# Antibody Fv design against a Lactobacillaceae arsenate reductase

Target, arsenate reductase from Lactobacillaceae: MINLYVAPSSASSRKARAWLEDHHIPFKERNIKSNPLNADEVKQILRLTENGSEDIISTRSNVFKKLHINLDDLAVSQLVNLVVKYPDLIKRPIIFDDKRLEVGYNEEEIRRFLPREVRVAELRDLESQLSS

Starting Fv, with heavy (HC) and light (LC) chains each numbered sequentially: VH: QVQLQQSDAELVKPGASVKISCKASGYTFTYYLMHWVKQKPEQGLEWIGYIMLNSGFTKYNEKFKGKATLTADKSSSTAYMQLNSLTSEDSAVYFCKMIFSKYWGQGTTLTVSS VL: DIVMTQSQKFMSTSLGNRVSVTCKASQNVDDTVAWFQQKPGQSPKTLIYSASSRLSGVPDRFTGSGSGTDFTLTINNVQSEDLAEYFCQQLYDLPFTFGGGTKLEIK

Predicted structure:
């Protein structure tokens, strides 16, 4: 199941939603401002990151600047507690399933959520066009 | 929601050709990948091929090359399958389906009878 | 061609039980397996794609699992409307082959 964490006022969140809807991909949407993540949910996302907290934490957010923290110095438990307390620390949108994570909307990266047979078919079609 | 509407059942003689249609309806701005499947009660389900509705790009099961020809009309979101040189072995129910559609087409029954 | 084997042709169960339909691929297909339900006299309906991704409107009691060669469709809390035949299909390599089907009977 694909999950989409959004900020309703975010243009990139709306683009991610529209892309998933246009491709008829089943997903569950969550407004993390009105329905904040719990600790287990934050840990779930962190396990999918390649570079840890820097992948998902908005260091340019007002809440981050007010906290005056160094991400490199935080224990995982401390980071999880901060995100639970301050949902605005997390970049949005976040798109993920059991295997894959995308932070923000990128129209090339989001294609990772297409089934393999669709991605392979698109590649074969592109290859056939280029050889003509 | 995308819905798939197939053309009506066909009764034809051996050696004839038929063209089965599958119209996708619903609002979408994306590419369609349409699969075609044959069902015979004793032989189960067989994948025939797919077509990309936007480009007309196709891939076929080797068993059906020369038998089936897949085409599409992008402007009407309609896929077509033509079956040539019909024999009794072609008598079956034929379905269209899209990867993300819960529902397949309703099926088109083809009966080839002398 | 990749062979998809559903070793159980028939299964019988009671309302509320858990049942598992298995599907084995003759080679690795990663997670590129779909599951279909076909009720008597109806066209098939897709339940699961990519081994475990449930389509919208499919009840939560249907779950898919597995990767590589061994795949399972599990039906929890079986309901009377689950009377159907269940098929797997691999979408890893051409031609995209189906399993032989498993008929579920409900007492």
């Amino acid at each position: 199941m694909i999950n989409l964490y959004v900020a309703p006022s975010s243009a990139s969140s709306r683009k991610a939603r529209a892309w998933l809807e246009d491709h008829h991909i089943p997903f569950k949407e969550r407004n993390i401002k009105s329905n904040p993540l719990n600790a287990d949910e934050v840990k779930q996302i962190l396990r999918l990151t390649e570079n840890g907290s820097e992948d998902i934490i908005s260091t340019r957010s007002n809440v981050f600047k007010k906290l005056h923290i160094n991400l490199d110095d935080l224990a995982v438990s401390q980071l999880v507690n901060l995100v639970v307390k301050y949902p605005d620390l997390i970049k949005r949108p976040i798109i993920f399933d059991d295997k894959r994570l995308e932070v923000g909307y990128n129209e090339e990266e989001i294609r990772r959520f297409l089934p393999r047979e669709v991605r392979v078919a698109e590649l074969r079609d592109l290859e056939s066009q280029l050889s003509s | 929601q995308v819905q798939l509407q197939q053309s009506d059942a066909e009764l034809v003689k051996p050696g004839a050709s038929v063209k089965i249609s599958c119209k996708a309806s619903g609002y979408t701005f994306t590419y369609y990948l349409m699969h075609w499947v044959k069902q015979k009660p004793e032989q189960g389900l067989e994948w025939i091929g797919y077509i990309m509705l936007n480009s007309g790009f196709t891939k076929y099961n080797e068993k059906f090359k020369g038998k089936a020809t897949l085409t599409a009309d992008k402007s009407s979101s309609t896929a077509y399958m033509q079956l040539n040189s019909l024999t009794s072995e072609d008598s079956a129910v034929y379905f269209c389906k899209m990867i993300f559609s819960k529902y397949w087409g309703q099926g088109t029954t083809l009966t080839v009878s002398s | 061609d990749i062979v998809m084997t559903q070793s159980q042709k028939f299964m019988s169960t009671s309302l509320g039980n858990r049942v598992s339909v298995t599907c084995k691929a003759s080679q690795n297909v990663d997670d590129t397996v779909a599951w279909f339900q076909q009720k008597p006299g109806q066209s098939p309906k897709t339940l699961i794609y990519s081994a475990s991704s449930r389509l919208s409107g499919v009840p939560d009691r249907f779950t898919g699992s597995g990767s590589g060669t061994d795949f399972t469709l599990t039906i929890n809390n079986v309901q009377s409307e689950d009377l159907a035949e269940y098929f797997c299909q691999q979408l890893y390599d051409l031609p995209f082959t189906f399993g032989g089907g498993t008929k579920l009977e409900i007492k």

All structures and effects on binding below were predicted by computation, and none was measured.

## Design 1: HC Y50H + HC S55R + LC F96W

In CDR-H2, HC Y50 rested on target A121 and HC S55 hydrogen-bonded to target D125, while LC F96 grazed target E117. Predicted binding was greatly reduced relative to the start. No reliable pose emerged to explain why.

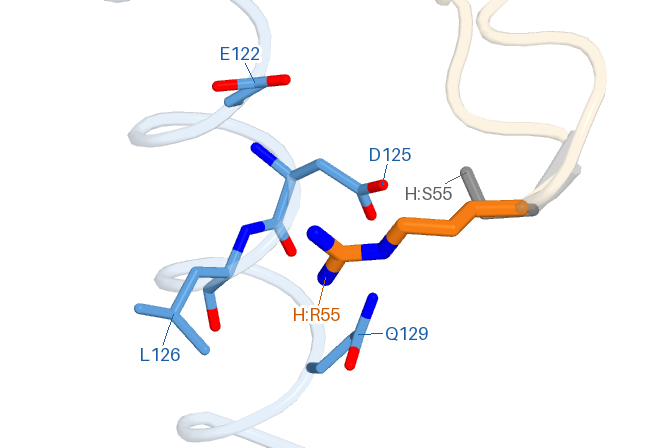
HC S55R overlaid on the earlier pose near target E122, D125, L126 and Q129, with the old side chain gray, the new one orange and target residues blue. Dashes in these pictures mark polar contacts in a single prediction; a bond that most other predictions lack is treated as absent in the text.

## Design 2: LC D31L + LC L55F + LC F96L

LC D31 in CDR-L1 formed a salt bridge with target K99, while LC L55 and LC F96 brushed target P26 and E117, respectively. By the model, this design was far less likely to bind than the start. Its placement was too uncertain to reveal a cause.

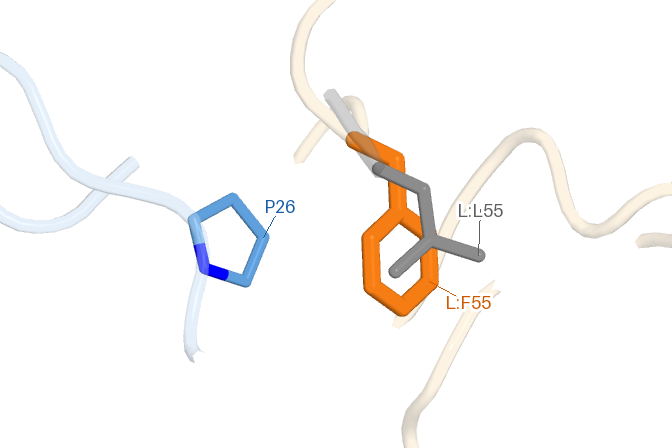
LC L55F overlaid on the earlier pose beside target P26.

## Design 3: HC F57I + LC D31K

HC F57 in CDR-H2 lay across target helix residues R124, D125 and S128, and LC D31 paired with target K99. The changes were computed to be strongly unfavorable. No dependable pose resulted, so lost aromatic packing and repulsion between lysines remained only possibilities.

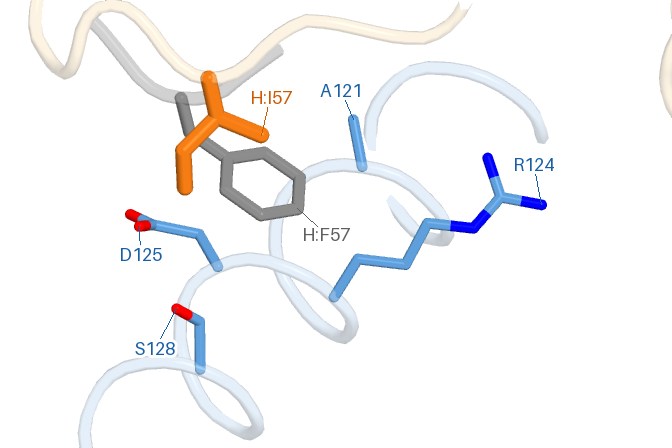
HC F57I with target A121, R124, D125 and S128.

## Design 4: HC I99D + HC F100P

In CDR-H3, HC I99 contacted target P115 and E117, and HC F100 sat against target H24, I25 and P115. Predicted binding was greatly improved, and this became the running best.

HC D99 packed against target E117 and V118, and HC P100 against target H23 and P115. HC S101 also reached target H24, and LC F96 settled onto target E117. Since aspartate and glutamate repel, the benefit may have come from a better-fitting loop shape, though neither change was tested alone.

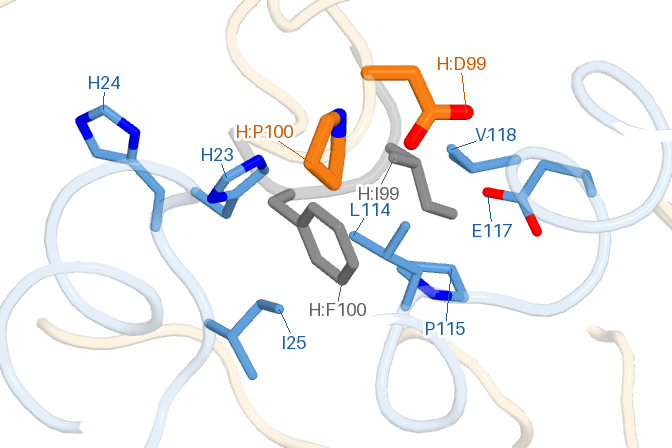
HC I99D + HC F100P with target H23, H24, P115, E117 and V118.

## Design 5: HC Y27W + HC K102G + LC L94R

HC Y27 touched target H24, HC K102 formed a salt bridge with target E117, and LC L94 leaned on target R124. The design was predicted to bind much more weakly than the running best. It could not be placed reliably, but removing a charge pair or bringing two arginines together could have contributed.

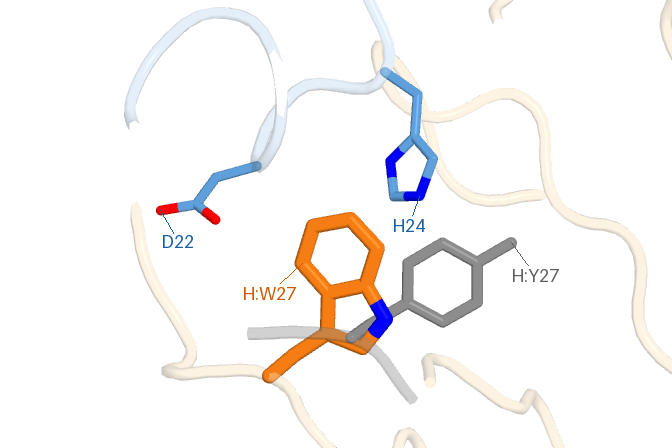
HC Y27W near target D22 and H24.

## Design 6: HC K59E + LC Y49V + LC D93H

HC K59 and LC D93 both skimmed target R124, while framework residue LC Y49 covered target P26 and P115. The changes were expected to enhance affinity, and all three were carried into the new running best.

HC E59 made a salt bridge with target R124, plausibly helping by replacing a like charge with an opposite one, although its contribution was not isolated. LC V49 kept target P26, now joined by LC S53, and LC H93 had no stable contact. The LC D31 bridge to target K99 and LC L94 packing on target R124 were lost.

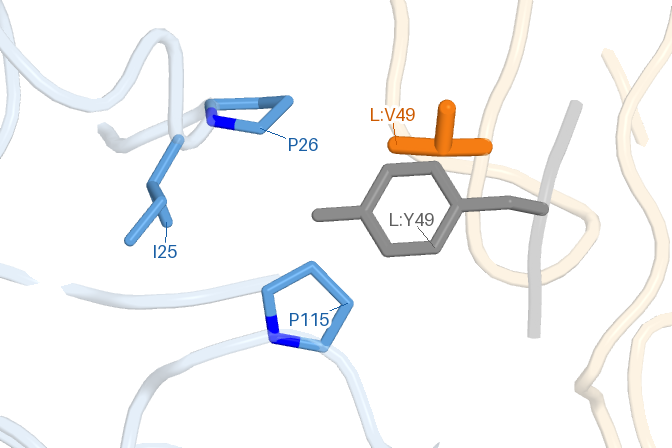
LC Y49V with target I25, P26 and P115.

## Design 7: HC D99I + LC H93D

Both changes restored starting residues. HC D99 had lain against target E117, while LC H93 had no lasting partner. Predicted binding was sharply reduced.

HC I99 still touched target E117, as HC L33 now did, and LC D93 made no stable contact. These contacts did not explain the drop, so an effect on loop conformation was possible.

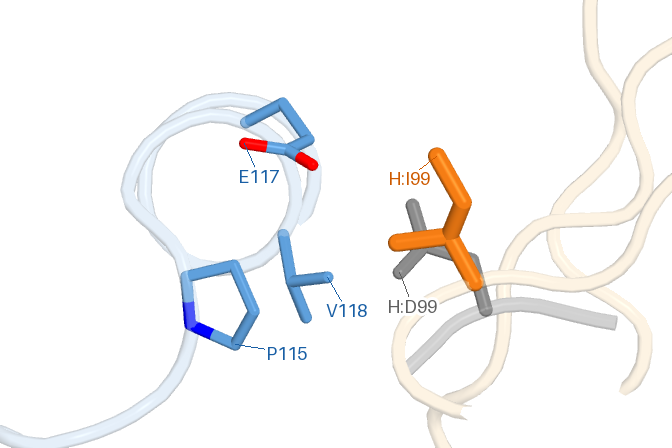
HC D99I beside target P115, E117 and V118.

## Design 8: HC Y27T + HC F57L + HC D99T

HC Y27 contacted target H24, HC F57 spanned target R124, D125 and S128, and HC D99 met target E117. The combination was computed to be highly unfavorable.

Both threonines made only glancing contact, and HC L57 missed target S128. Thinner packing may have outweighed new contacts from HC Y31 and HC Y32 to target D22, H23 and H24.

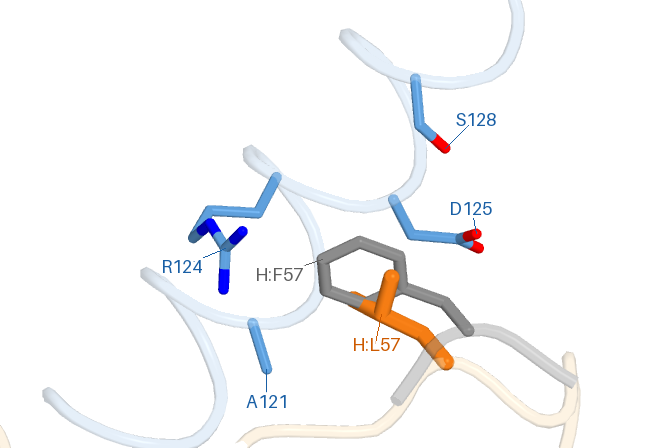
HC F57L with target A121, R124, D125 and S128.

## Design 9: HC F57N + LC L91R + LC Y92W

HC F57 covered the target helix around D125. In CDR-L3, LC L91 touched target E117, and LC Y92 held target R116 through packing and a backbone hydrogen bond. By the model, this design was less likely to bind.

HC N57 hydrogen-bonded to target D125 and S128, and LC W92 kept the tyrosine's contacts. Salt bridges linked LC R91 to target E117 and LC D30 to target K99. The new polar pairs perhaps failed to repay the lost ring packing and the cost of shedding water.

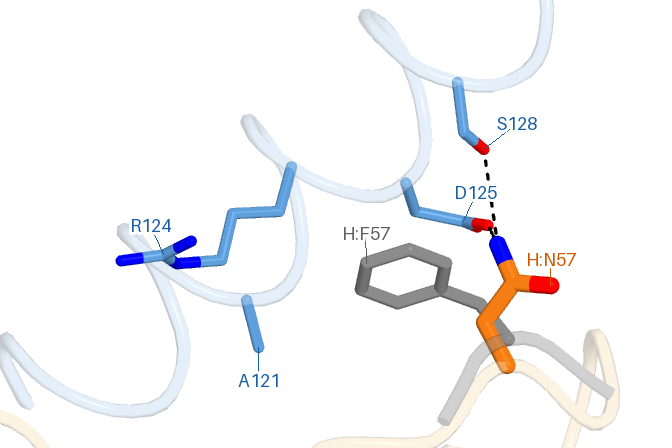
HC F57N near target R124, D125 and S128.

## Design 10: HC Y32Q + HC P100L + HC Y103F

HC Y32 grazed target D22 and H23, HC P100 sat on target H23 and P115, and HC Y103 packed against and hydrogen-bonded to target H24. The changes were expected to reduce affinity.

HC L100 retained only target P115, while HC Q32 and HC F103 had no persistent contacts. Phenylalanine lacks tyrosine's hydroxyl and leucine lacks proline's rigidity, so either could have loosened the hold on the target's histidines.

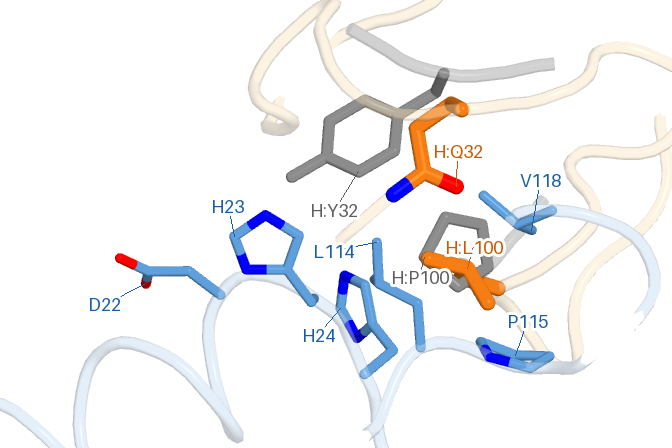
HC Y32Q + HC P100L with target D22, H23, H24 and P115.

## Design 11: HC D99Q + HC P100G + LC T32I

HC D99 touched target E117, HC P100 met target H23 and P115, and LC T32 lay against target R116. The design was predicted to bind far more weakly.

HC Q99 hydrogen-bonded to target E117 and LC I32 kept target R116, but HC G100 only brushed target H24 and the pose moved. HC Y103 and LC F96 lost their packing. A more flexible CDR-H3 was one plausible cause.

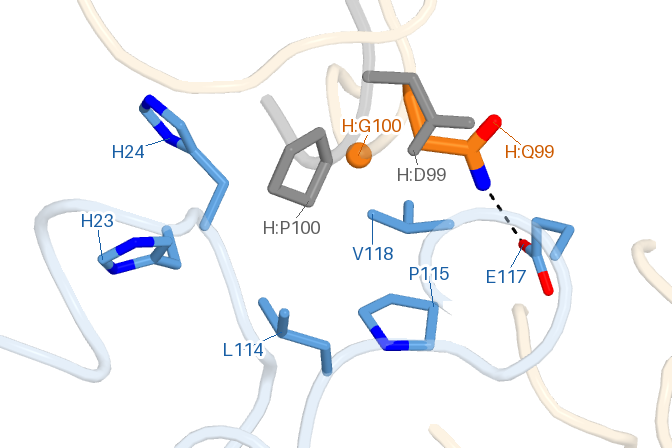
HC D99Q + HC P100G with target H23, H24, P115 and E117.

## Design 12: LC S53R + LC R54V

In CDR-L2, LC S53 rested on target P26, which LC R54 touched only lightly. Predicted binding was reduced.

LC R53 reached target I2, D97 and the F113 backbone, gaining a salt bridge and a hydrogen bond but approaching positively charged target R100. LC V54 stayed peripheral, and LC D31 regained target K99. Repulsion, together with packing lost by HC P100, HC Y103 and LC V49, may have outweighed those gains.

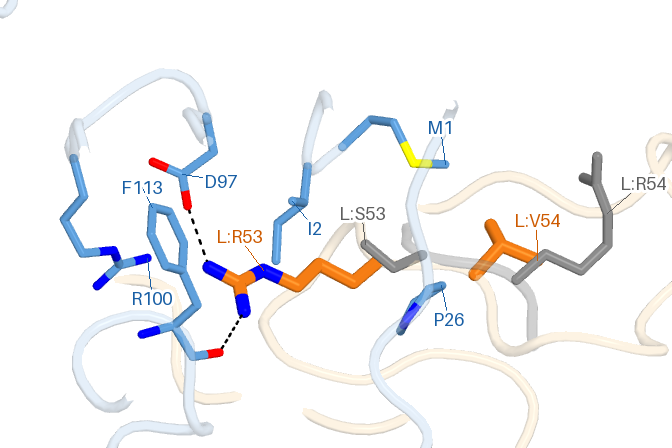
LC S53R + LC R54V with target I2, P26, D97, R100 and F113.

## Design 13: HC Y50R + HC E59S + HC D99E

HC Y50 contacted target A121, HC E59 paired with target R124, and HC D99 adjoined target E117. By the model, binding became much less likely. With no trustworthy pose, one could only suspect the missing salt bridge or a charge placed against nonpolar target A121.

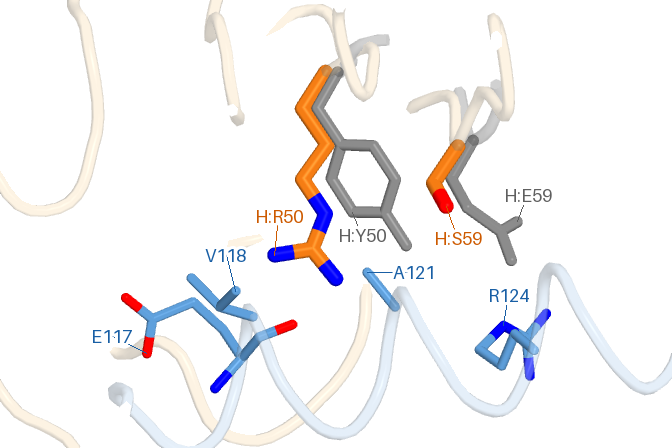
HC Y50R + HC E59S overlaid on the earlier pose near target E117, V118, A121 and R124.

## Design 14: HC F57L + HC D99G + HC Y103E

HC F57 covered target R124, D125 and S128, HC D99 met target E117, and HC Y103 held target H24. The changes were expected to reduce affinity substantially.

HC L57 again fell short of target S128, and HC G99 and HC E103 made no stable contact. HC P100 slid from target H23 to H24. Despite new contacts from HC Y31 and HC L33, the heavy chain probably fitted less well.

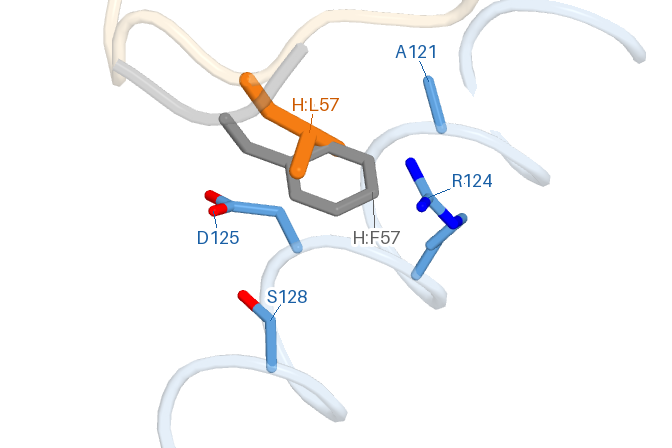
HC F57L beside target A121, R124, D125 and S128.

## Design 15: HC Y32F + HC L33F + LC Y92T

In CDR-H1, HC Y32 skimmed target D22 and H23, and HC L33 nestled against target V118 and A121. LC Y92 held target R116. This set was computed to be strongly unfavorable.

HC F32 remained marginal. HC F33 kept leucine's partners, but HC M52 lost target A121 and HC D99 lost its packing on target E117, suggesting crowding. LC T92 and LC T32 released target R116, and a new salt bridge to it from LC D30 apparently did not compensate.

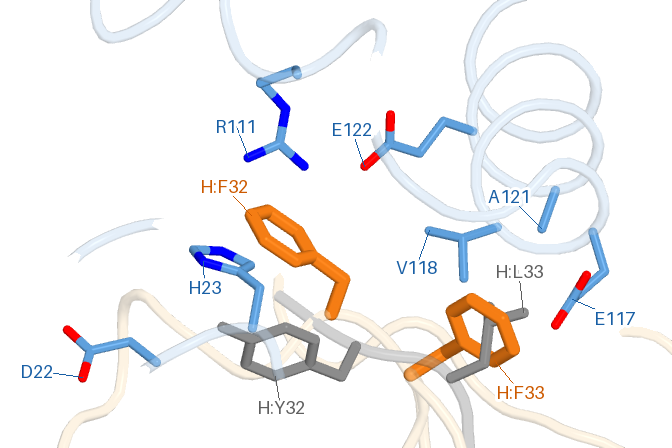
HC Y32F + HC L33F with target D22, H23, V118 and A121.

## Design 16: HC Y27W + HC L33F + LC L55G

HC Y27 touched target H24, HC L33 met target V118 and A121, and LC L55 lay on target P26. Predicted binding was greatly reduced.

HC F33 added target E117, while HC M52 and HC D99 lost the same packing as in design 15, again suggesting excess bulk. HC W27 lost its contact, and both LC G55 and LC V49 left target P26, so several causes were possible.

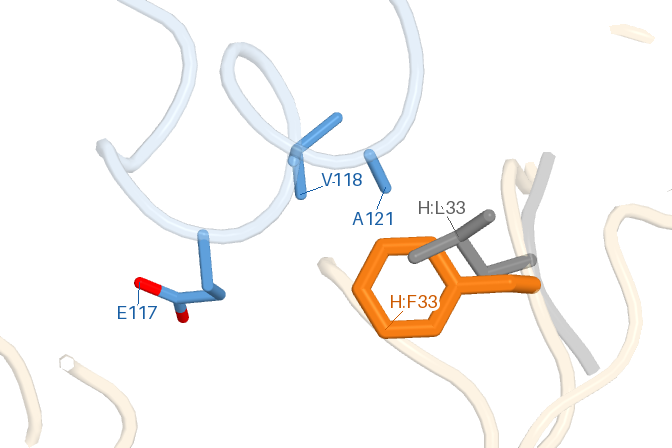
HC L33F near target E117, V118 and A121.

## Design 17: HC D99S + HC S101P + LC L55H

HC D99 contacted target E117, HC S101 grazed target H23 and H24, and LC L55 rested on target P26. The design was predicted to bind more weakly.

HC S99 hydrogen-bonded to target E117, and HC P101 packed against target H24 as HC Y103 lost that packing. LC H55, LC V49 and LC S53 all came off target P26, which may have cost more than the new contacts returned.

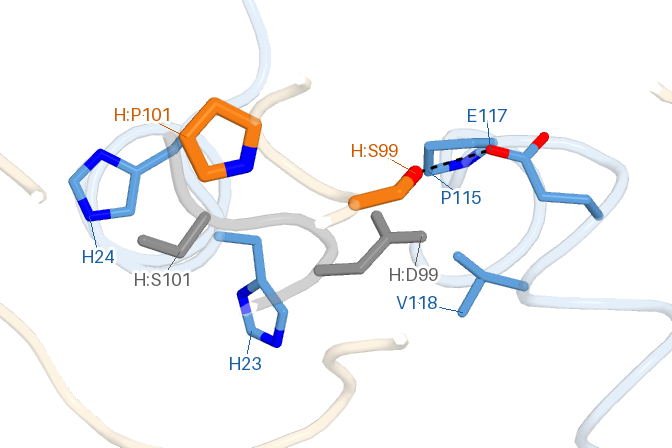
HC D99S + HC S101P with target H23, H24, P115 and E117.

## The overall best and what this target wants

Design 6 was the overall best, carrying HC K59E + HC I99D + HC F100P + LC Y49V + LC D93H. It was predicted to bind much more tightly than the start, with moderate confidence in the modelled interface.

Final sequence: VH: QVQLQQSDAELVKPGASVKISCKASGYTFTYYLMHWVKQKPEQGLEWIGYIMLNSGFTEYNEKFKGKATLTADKSSSTAYMQLNSLTSEDSAVYFCKMDPSKYWGQGTTLTVSS VL: DIVMTQSQKFMSTSLGNRVSVTCKASQNVDDTVAWFQQKPGQSPKTLIVSASSRLSGVPDRFTGSGSGTDFTLTINNVQSEDLAEYFCQQLYHLPFTFGGGTKLEIK

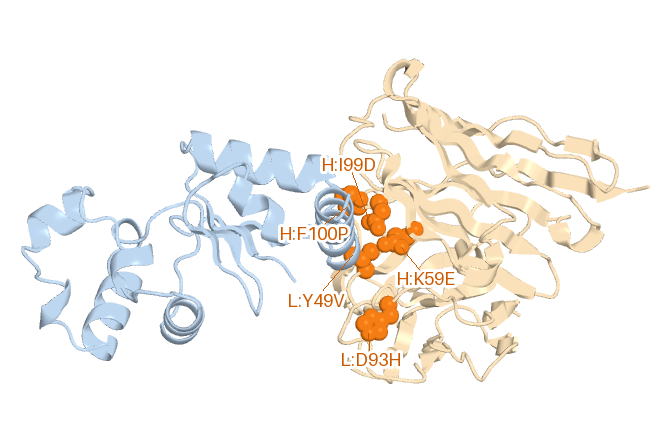
The final complex, with the target pale blue, the binder pale orange and side chains that differ from the start as orange spheres.

Along the target helix from V118 to S128, the predictions favored nonpolar packing from HC L33, HC Y50 and HC M52, plus an aromatic ring at HC 57. Alongside these, HC S55 hydrogen-bonded to target D125 and an acid at HC 59 paired with target R124.

In CDR-H3, they favored aspartate and proline together at HC 99 and HC 100, despite the nearby negative charge of target E117. Tyrosines at HC 27 and HC 103 engaged target H24. LC V49, LC S53 and LC L55 surrounded target P26, LC Y92 held target R116, and nonpolar LC L91 and LC F96 met target E117.

The predictions disfavored designs that replaced HC D99 or HC P100, removed the HC F57 ring, enlarged HC L33, or traded packing around target H24 and P26 for polar contacts. Because every design combined changes, these preferences were inferred from recurring patterns rather than isolated effects.